The target is Roadblock/LAMTOR2 domain-containing protein.

Target sequence, numbered from its first residue: MADLNSSCAELVGNVNDALGAAVVDLSSGLLLAAHHTVPYFTQSYLDAVAAAAVDMFRGKTITTVEQLLANQRGTAVQNSIKEVQMSTEHTYHFMSVIPGKENCLLVLITGRKANLGMGWSSLRTALPNVASMCP

Starting binder, a nanobody (VHH) numbered the same way: QVQLVESGGGLVQAGGSLRLSCAASGFTDNSYDYAWYRQAPGKEREWVAAIFPIGGITRYADSVKGRFTISRDNAKNTVYLQMNSLKPEDTAVYYCNVRKISPSGDIQYYWGQGTQVTVSA

Modelled complex:
Amino acid sequence: MADLNSSCAELVGNVNDALGAAVVDLSSGLLLAAHHTVPYFTQSYLDAVAAAAVDMFRGKTITTVEQLLANQRGTAVQNSIKEVQMSTEHTYHFMSVIPGKENCLLVLITGRKANLGMGWSSLRTALPNVASMCP
Amino acid sequence: QVQLVESGGGLVQAGGSLRLSCAASGFTDNSYDYAWYRQAPGKEREWVAAIFPIGGITRYADSVKGRFTISRDNAKNTVYLQMNSLKPEDTAVYYCNVRKISPSGDIQYYWGQGTQVTVSA
């Protein structure tokens, strides 16, 4: 029987140049699960990544934009960011809201030698299993 | 050995206040994330508040925002939950939770045994 930490470990093992994976609760900023292979992924580092993810997916700036879009479209626009690809000088970050669990986010972090397409394919393949274990 | 001991629960009338404490021992530093969860009878455990060491950031569930305040005293390795303007729907067992990234890279969870809060109408 798999748990969220083991799902993160499996994802890391499936992707070339993967450094770590995590499941983030977007409502609290708390890590629900993680696995990493590098010493510098400290608690403080992962907390900062989680806080940044919360800001990107649920922060005031994005919710303001969503309100403007809702007014222009005449329909509700809420929690509309589903995926984020972020590239830093040394890493790729693949982030996806988990289908059916709107406050859960799966994050994969790789070095720059990873294939972007394979990173997304592997992350998306992991989503159903991770979703079954999220609150 | 990590241990978390909650205290401060009890019976209080609606509109009243309680302060919960979570004393932590067996930790080597104070870099952990602390959270409060609660579980009402017949319901799933739900998140209430979190406090992070970085930046002194605090977060709250919508149902308690403005009424509850989480804080920490690093010298005592203790986390508090100040609960004001209590409502009957706040009745639950309140659990302290700590999570830390292990040396193997996984999240490790530590839970206290809980303290009962009962809010009468």

Every structure and outcome described here is computed rather than measured, so real binding may differ from what these models predict.

Trial 1 makes the substitution A50L in CDR2 of the binder. Carrying A50L, the binder is probably a much weaker binder than the current lead, which at this point is the starting design. Ala50 is a small residue that rests against Leu30, in a loop of the target. With leucine in its place, the model no longer settles on a reliable position for the residue, so its new contacts cannot be read. Leucine is as hydrophobic as this spot could ask for, so the likelier problem is its extra bulk. Ala50 stays.

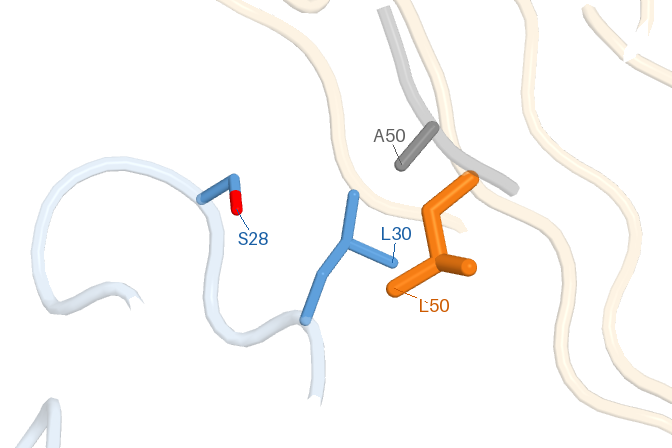
Close-up of A50L, with the old side chain in gray, the new one in orange and the target's Ser28 and Leu30 in blue. Here and below, any dashes link polar atoms that lie close in one sampled model; the description keeps to bonds found in a majority of the models.

Trial 2 combines two substitutions, S31D in CDR1 and D106F in CDR3. If S31D and D106F are engineered into this binder, the target will, by prediction, find it a much tighter partner. Ser31 only grazes the target's Gln43. Asp31 lies against Gln43 and hydrogen-bonds through its side chain to the backbone of Gln43 and Ser44 and to the side chain of Ser44, at the start of a target helix. At the other site, Asp106 touches Asn5 and hydrogen-bonds to His35; Phe106 gives up that bond but covers Asn5, Ala9 and His35. New hydrogen bonds at one site and a broad aromatic surface at the other may both help, but the pair is tested together and the gain cannot be divided. Both substitutions are carried forward.

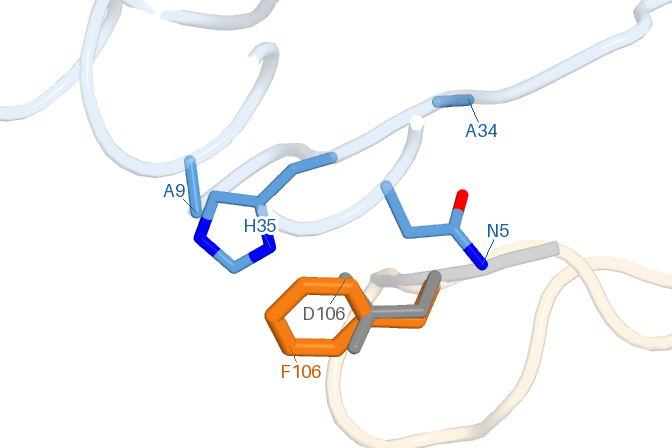
Close-up of D106F, showing the target's Asn5, Ala9, Ala34 and His35.

Trial 3 makes the substitution D33Q in CDR1. Provided D33Q is present, the binder's hold on the target is predicted to loosen. In the current lead, Asp33 touches Leu30 and Gln43 and hydrogen-bonds to Gln43, but it also sits close to Asp47, another negative charge. Gln33 removes that clash of charges and even hydrogen-bonds to Asp47, while losing its contacts with Gln43. Nearby, the binder's Ala35 gains contact with Leu30 and Pro53 with Asp47. Since relief of the repulsion does not rescue the variant, the length of the glutamine side chain may be what costs it. The lead keeps Asp33.

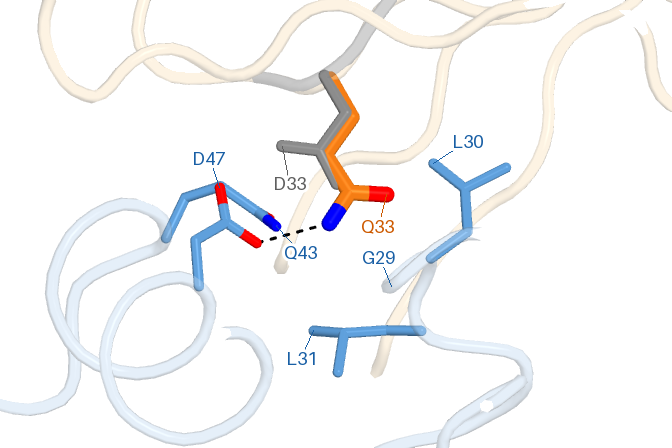
Close-up of D33Q, showing the target's Gly29, Leu30, Leu31, Gln43 and Asp47.

Trial 4 returns to the same CDR1 position with D33A. The D33A variant should bind the target more tightly than the current lead. Alanine surrenders the hydrogen bond to Gln43 and leaves only glancing contact with Leu30, Gln43 and Asp47, while the binder's Pro53 gains contact with Gln43. Fewer contacts here accompany a better prediction. A plausible reading is that a small, uncharged residue avoids both the repulsion from Asp47 and the crowding a longer side chain brings. D33A joins the lead.

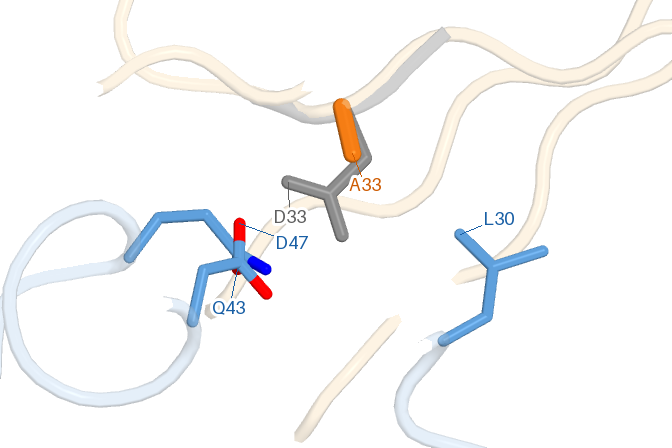
Close-up of D33A, showing the target's Leu30, Gln43 and Asp47.

Trial 5 makes three substitutions at once: F52G and R59Y in CDR2, and G105V in CDR3. Of the two, the current lead and this variant, the better binder of the target is predicted to be the current lead, by a wide margin. Phe52 covers Gly29, Leu30 and Asp47; Arg59 lies along Ser28 and Val54; Gly105 joins its backbone to His35 and to the backbone of His36. None of the three replacements is placed reliably by the model, so there are no new contacts to compare. Removing the whole phenylalanine side chain probably hurts, but the trial cannot say how much each substitution contributes. None is kept.

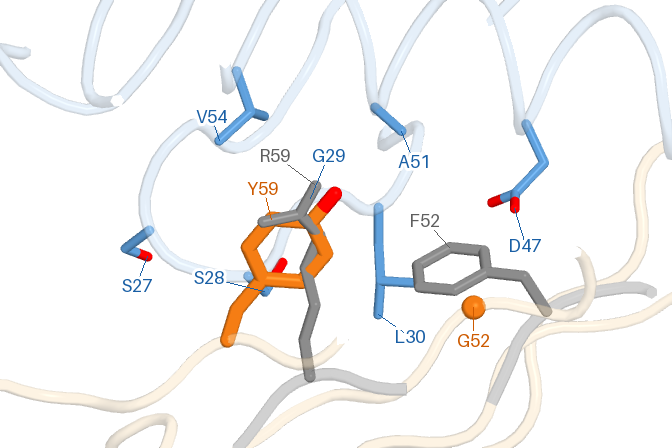
Close-up of R59Y and F52G, showing the target's Ser27, Ser28, Gly29, Leu30, Asp47, Ala51 and Val54.

Trial 6 makes the substitution F106Q in CDR3. Carrying F106Q, the binder is probably a weaker binder than the current lead. Gln106 still touches Asn5 and His35 and adds a hydrogen bond to His35, but it no longer reaches Ala9. Contacts elsewhere also go: Pro53 with Gln43, the backbone hydrogen bond from Gly105 to His35, and the hydrogen bond from the Tyr109 side chain to the backbone of Leu31. One new polar bond apparently does not repay the lost aromatic surface and these wider losses. Phe106 remains.

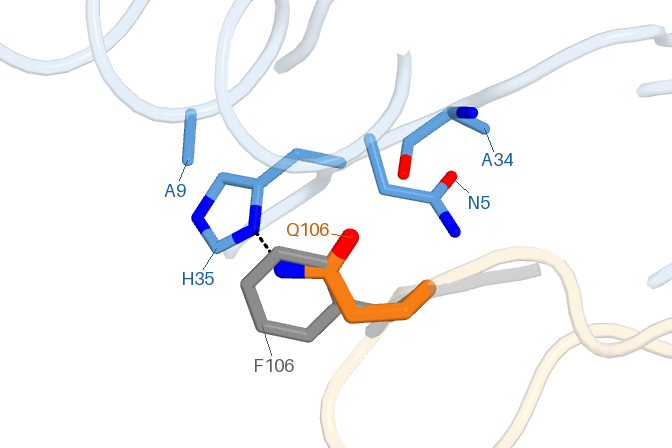
Close-up of F106Q, showing the target's Asn5, Ala9, Ala34 and His35.

Trial 7 makes the substitution G105L in CDR3. If G105L is engineered into this binder, the target will, by prediction, find it a much looser partner. Gly105 lies beside a target strand, bonded through its backbone to His35 and to the backbone of His36. Leu105 keeps the first bond but swaps the second for side-chain contact with His36. Across the interface, Asp31 loses its contact with Gln43 and its hydrogen bonds to the backbone of Gln43 and Ser44. New contacts from Tyr32 and Arg99 to Gln43, and from Ala33 to Asp47, do not make up for this. Glycine has no side chain, so the bulk of leucine is the likely cause. Gly105 is retained.

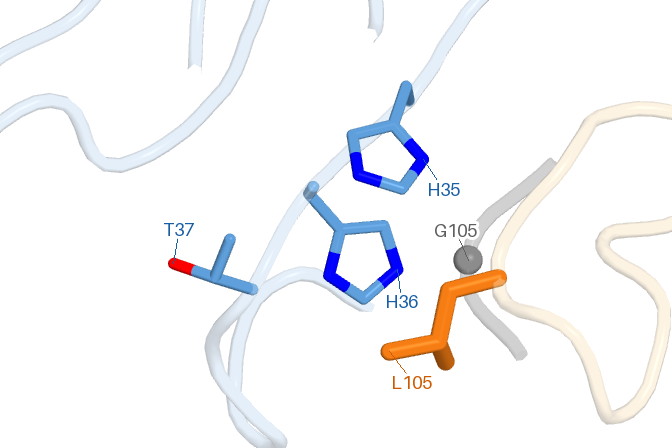
Close-up of G105L, showing the target's His35, His36 and Thr37.

Trial 8 makes the substitution I101G in CDR3. Provided I101G is present, the binder's hold on the target is expected to loosen. Ile101 sits against His36, Gln43 and Leu46, and its backbone hydrogen-bonds to Gln43. Gly101 preserves the backbone bond and loses all the side-chain contact. The bond from Gly105 to His35 also disappears, although Tyr109 gains one to the backbone of Ala33. The missing hydrophobic side chain is the simplest explanation. Ile101 stays in the lead.

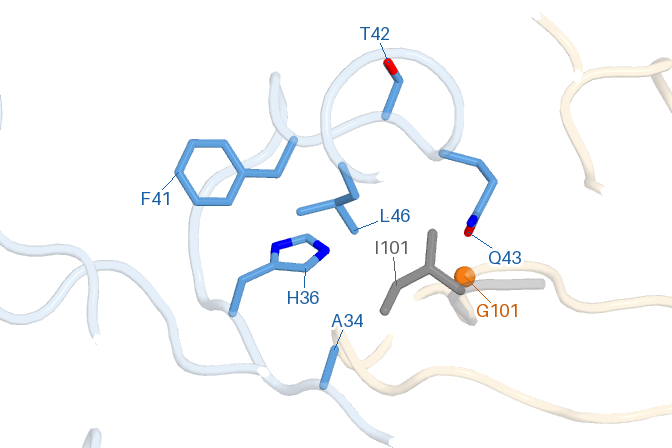
Close-up of I101G, showing the target's Ala34, His36, Phe41, Thr42, Gln43 and Leu46.

Trial 9 makes the substitution G105P in CDR3. The G105P variant should bind the target less tightly than the current lead. Pro105 keeps the backbone pairing with His36, but the backbone hydrogen bond to His35 gives way to side-chain contact with the same residue. That contact seems a poor exchange for the lost bond. The lead is unchanged.

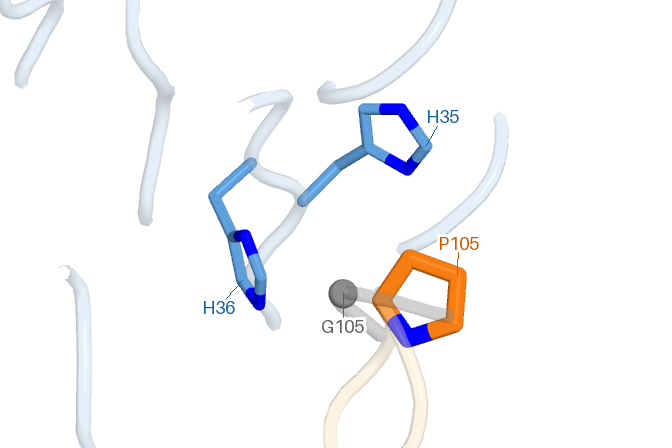
Close-up of G105P, showing the target's His35 and His36.

Trial 10 combines Y34G in CDR1 with R99L and Y109S in CDR3. Of the two, the current lead and this variant, the better binder of the target is predicted to be the variant. Position 34 has no lasting contact with the target before or after. Arg99 touches Leu30 and hydrogen-bonds to the backbone of Leu31; Leu99 keeps only the contact with Leu30. Tyr109 hydrogen-bonds to the backbone of Leu31 and Leu32 and lies against Leu32, whereas Ser109 makes no steady contact. In return, the binder's Ala35 and framework Tyr37 now touch Leu30. That added hydrophobic contact may help, but the contacts do not fully explain the gain, nor do they assign it to any one substitution. All three are carried forward.

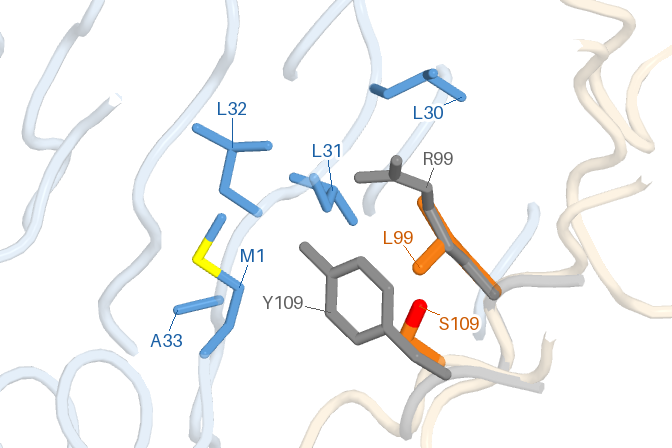
Close-up of R99L and Y109S, showing the target's Met1, Leu30, Leu31, Leu32 and Ala33.

Trial 11 pairs D31N in CDR1 with F52I in CDR2. Carrying D31N and F52I, the binder is probably a weaker binder than the current lead. Asn31 still touches Gln43 but loses every hydrogen bond that Asp31 makes to Gln43 and Ser44. Ile52 keeps its contact with Asp47 but leaves Gly29 and Leu30. Tyr37 also loses Leu30, and Pro53 loses Gln43 and Ser44, against small gains from Ile54 to Asp47 and from the Leu99 backbone to Gln43. Lost hydrogen bonds and a smaller hydrophobic surface both fit the result, in unknown proportion. Asp31 and Phe52 stay.

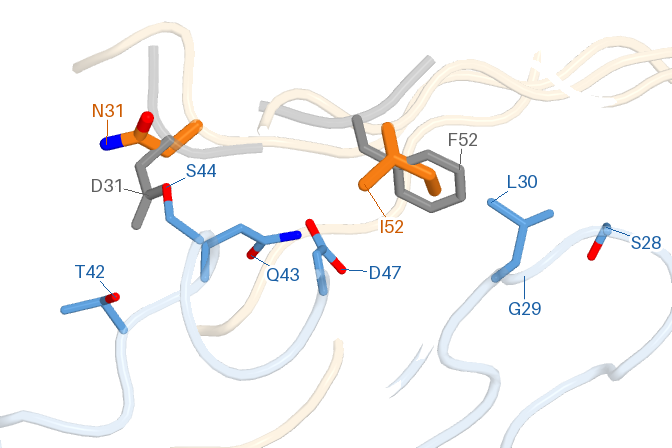
Close-up of F52I and D31N, showing the target's Ser28, Gly29, Leu30, Thr42, Gln43, Ser44 and Asp47.

Trial 12 pairs A50V in CDR2 with G105S in CDR3. If A50V and G105S are engineered into this binder, the target will, by prediction, find it a looser partner. Val50 still touches Leu30, as Ala50 does. Ser105 keeps both backbone hydrogen bonds, to His35 and His36, and adds side-chain contact with His36. The contacts therefore do not explain the loss; a slight excess of bulk at either tight position is possible. Neither substitution is adopted.

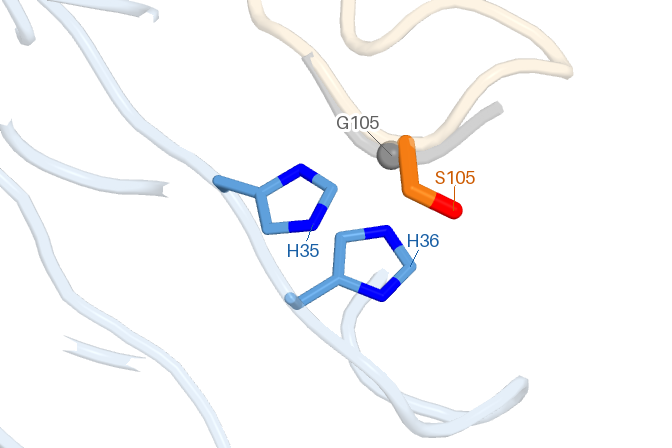
Close-up of G105S, showing the target's His35 and His36.

Trial 13 pairs P53Y in CDR2 with K100H in CDR3. Provided P53Y and K100H are present, the binder's hold on the target is expected to stay about the same. Pro53 touches Gln43, Ser44 and Asp47, while Tyr53 only brushes Ser44. Position 100 grazes Gln43 with either residue. Asp31 gains contact with Ser44 but loses its hydrogen bond to the backbone of Gln43, and Ile54 loses Ala48. The contacts of Pro53 may therefore be worth little, unless K100H offsets their loss. The lead is left as it is.

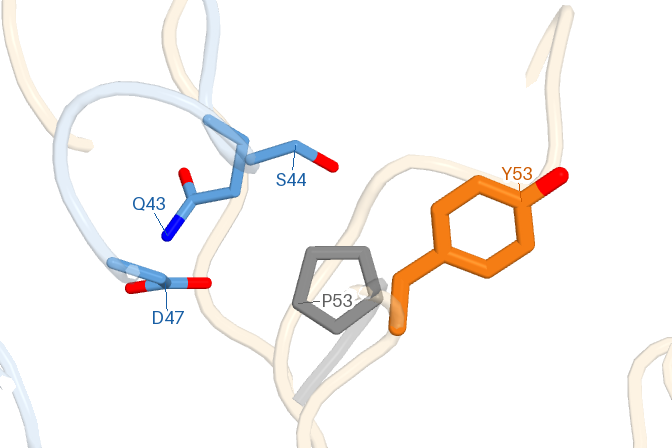
Close-up of P53Y, showing the target's Gln43, Ser44 and Asp47.

Trial 14 makes the substitution L99R in CDR3, restoring the arginine of the starting design. The L99R variant should bind the target about as well as the current lead. Arg99 keeps the contact with Leu30 and regains the hydrogen bond to the backbone of Leu31. That bond brings no clear advantage, perhaps because either side chain can cover Leu30. It also suggests that R99L contributes little to the gain in Trial 10. Leu99 remains.

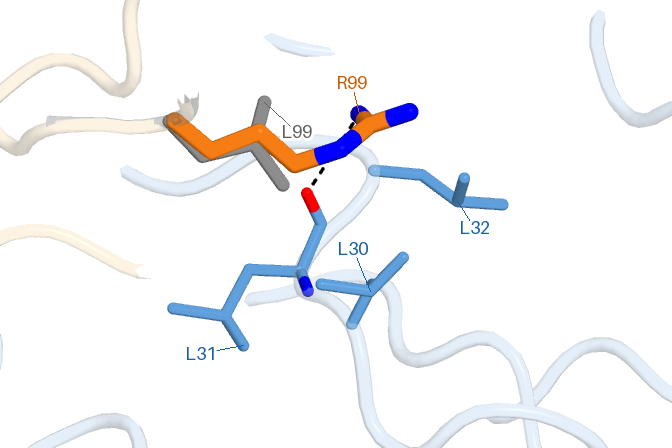
Close-up of L99R, showing the target's Leu30, Leu31 and Leu32.

Trial 15 pairs P53N in CDR2 with F106N in CDR3. Of the two, the current lead and this variant, the better binder of the target is predicted to be neither, as they come out about level. Asn53 merely brushes Ser44. Asn106 keeps Asn5 and hydrogen-bonds to His35, but loses Ala9, and Gly105 loses its bond to His35. The contacts do not explain why so little changes. The result tempers the lesson of Trial 6: a polar residue at 106 may be tolerable in some settings. The lead still carries Pro53 and Phe106.

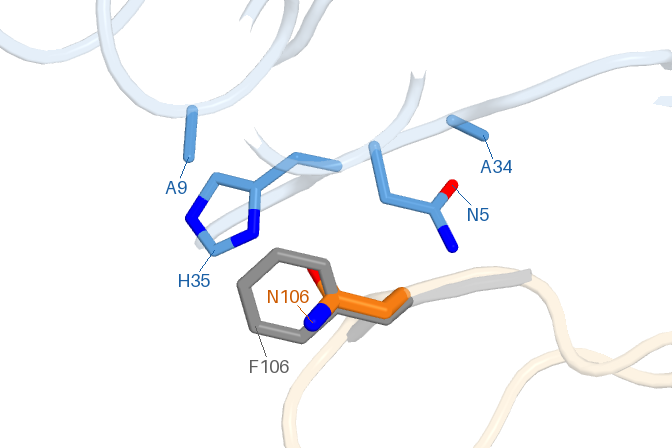
Close-up of F106N, showing the target's Asn5, Ala9, Ala34 and His35.

Trial 16 makes the substitution I107L in CDR3. Carrying I107L, the binder is probably a stronger binder than the current lead. Ile107 lies against Leu31, Ala33 and Ala34, with backbone hydrogen bonds to Asn5 and to the backbone of Ala34. Leu107 preserves all of this and also touches Leu32. The two side chains are equally large and similarly hydrophobic, so the difference in shape, and the extra contact it allows, may account for the gain. I107L is carried forward.

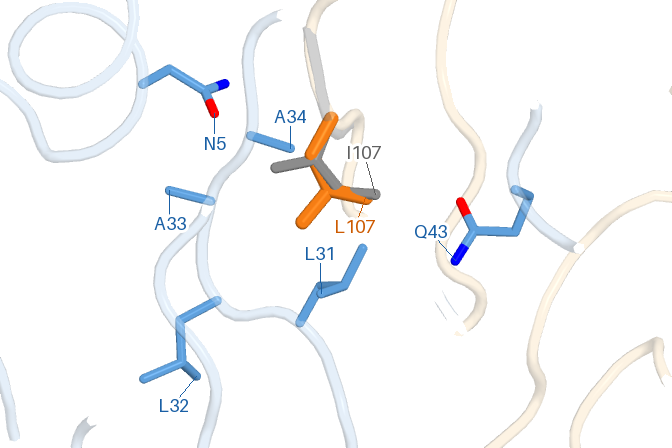
Close-up of I107L, showing the target's Asn5, Leu31, Leu32, Ala33, Ala34 and Gln43.

Trial 17 makes the substitution A33Q in CDR1. If A33Q is engineered into this binder, the target will, by prediction, find it a much looser partner. Ala33 only grazes Leu30, Gln43 and Asp47, whereas Gln33 makes firmer contact with Leu30. More contact does not mean a better interface here; as in Trial 3, a long polar side chain seems to suit this position badly. Ala33 stays.

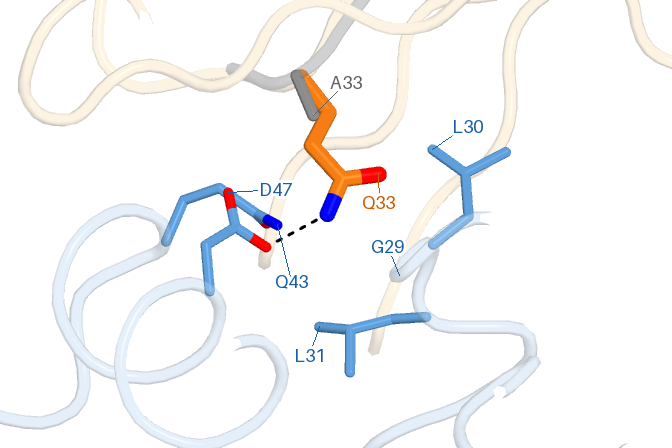
Close-up of A33Q, showing the target's Gly29, Leu30, Leu31, Gln43 and Asp47.

The best design overall is the lead established in Trial 16. It differs from the starting binder by S31D, D33A, Y34G, R99L, D106F, I107L and Y109S, and is predicted to bind far better.

Final binder sequence: QVQLVESGGGLVQAGGSLRLSCAASGFTDNDYAGAWYRQAPGKEREWVAAIFPIGGITRYADSVKGRFTISRDNAKNTVYLQMNSLKPEDTAVYYCNVLKISPSGFLQSYWGQGTQVTVSA

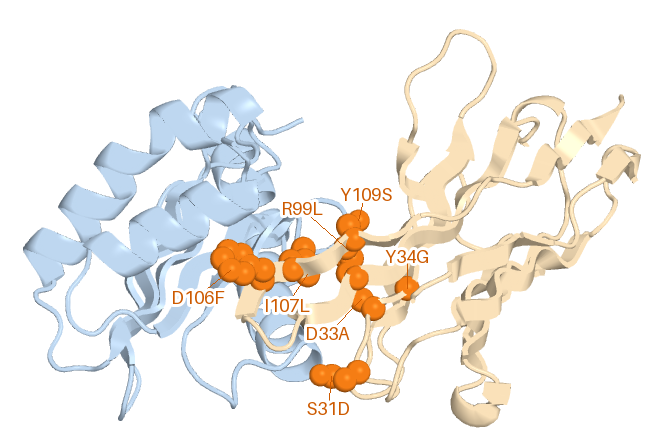
The whole final complex, with the target in pale blue, the binder in pale orange and the side chains that differ from the start as orange spheres.

For this target, the predictions favor a binder that covers the hydrophobic loop around Leu30 and runs CDR3 beside the strand from Leu32 to His36. Position 107 needs a hydrophobic side chain, with leucine preferred to isoleucine, and position 101 needs isoleucine's bulk rather than bare glycine. Position 105 is best left as glycine: leucine and proline each fail alone, and valine and serine fail in combinations. Position 50 favors alanine; leucine is much worse, and valine fares poorly alongside G105S.

Position 33 wants a small, uncharged side chain. Alanine improves on aspartate near the target's Asp47, while glutamine fails in both trials. Aspartate at 31 can hydrogen-bond around Gln43 and Ser44, and phenylalanine at 52 covers Gly29, Leu30 and Asp47, but both are judged only in combinations, so their separate worth is uncertain. Phenylalanine at 106 is a sound choice beside Asn5, Ala9 and His35; glutamine is worse, though asparagine paired with P53N comes out level.

Positions 53 and 99 look more forgiving. What the predictions advise against is bulk at 50 and 105, a long polar side chain at 33, and the loss of hydrophobic surface at 101. They also caution against counting contacts as a guide, since some variants gain contacts and are still predicted to bind less well.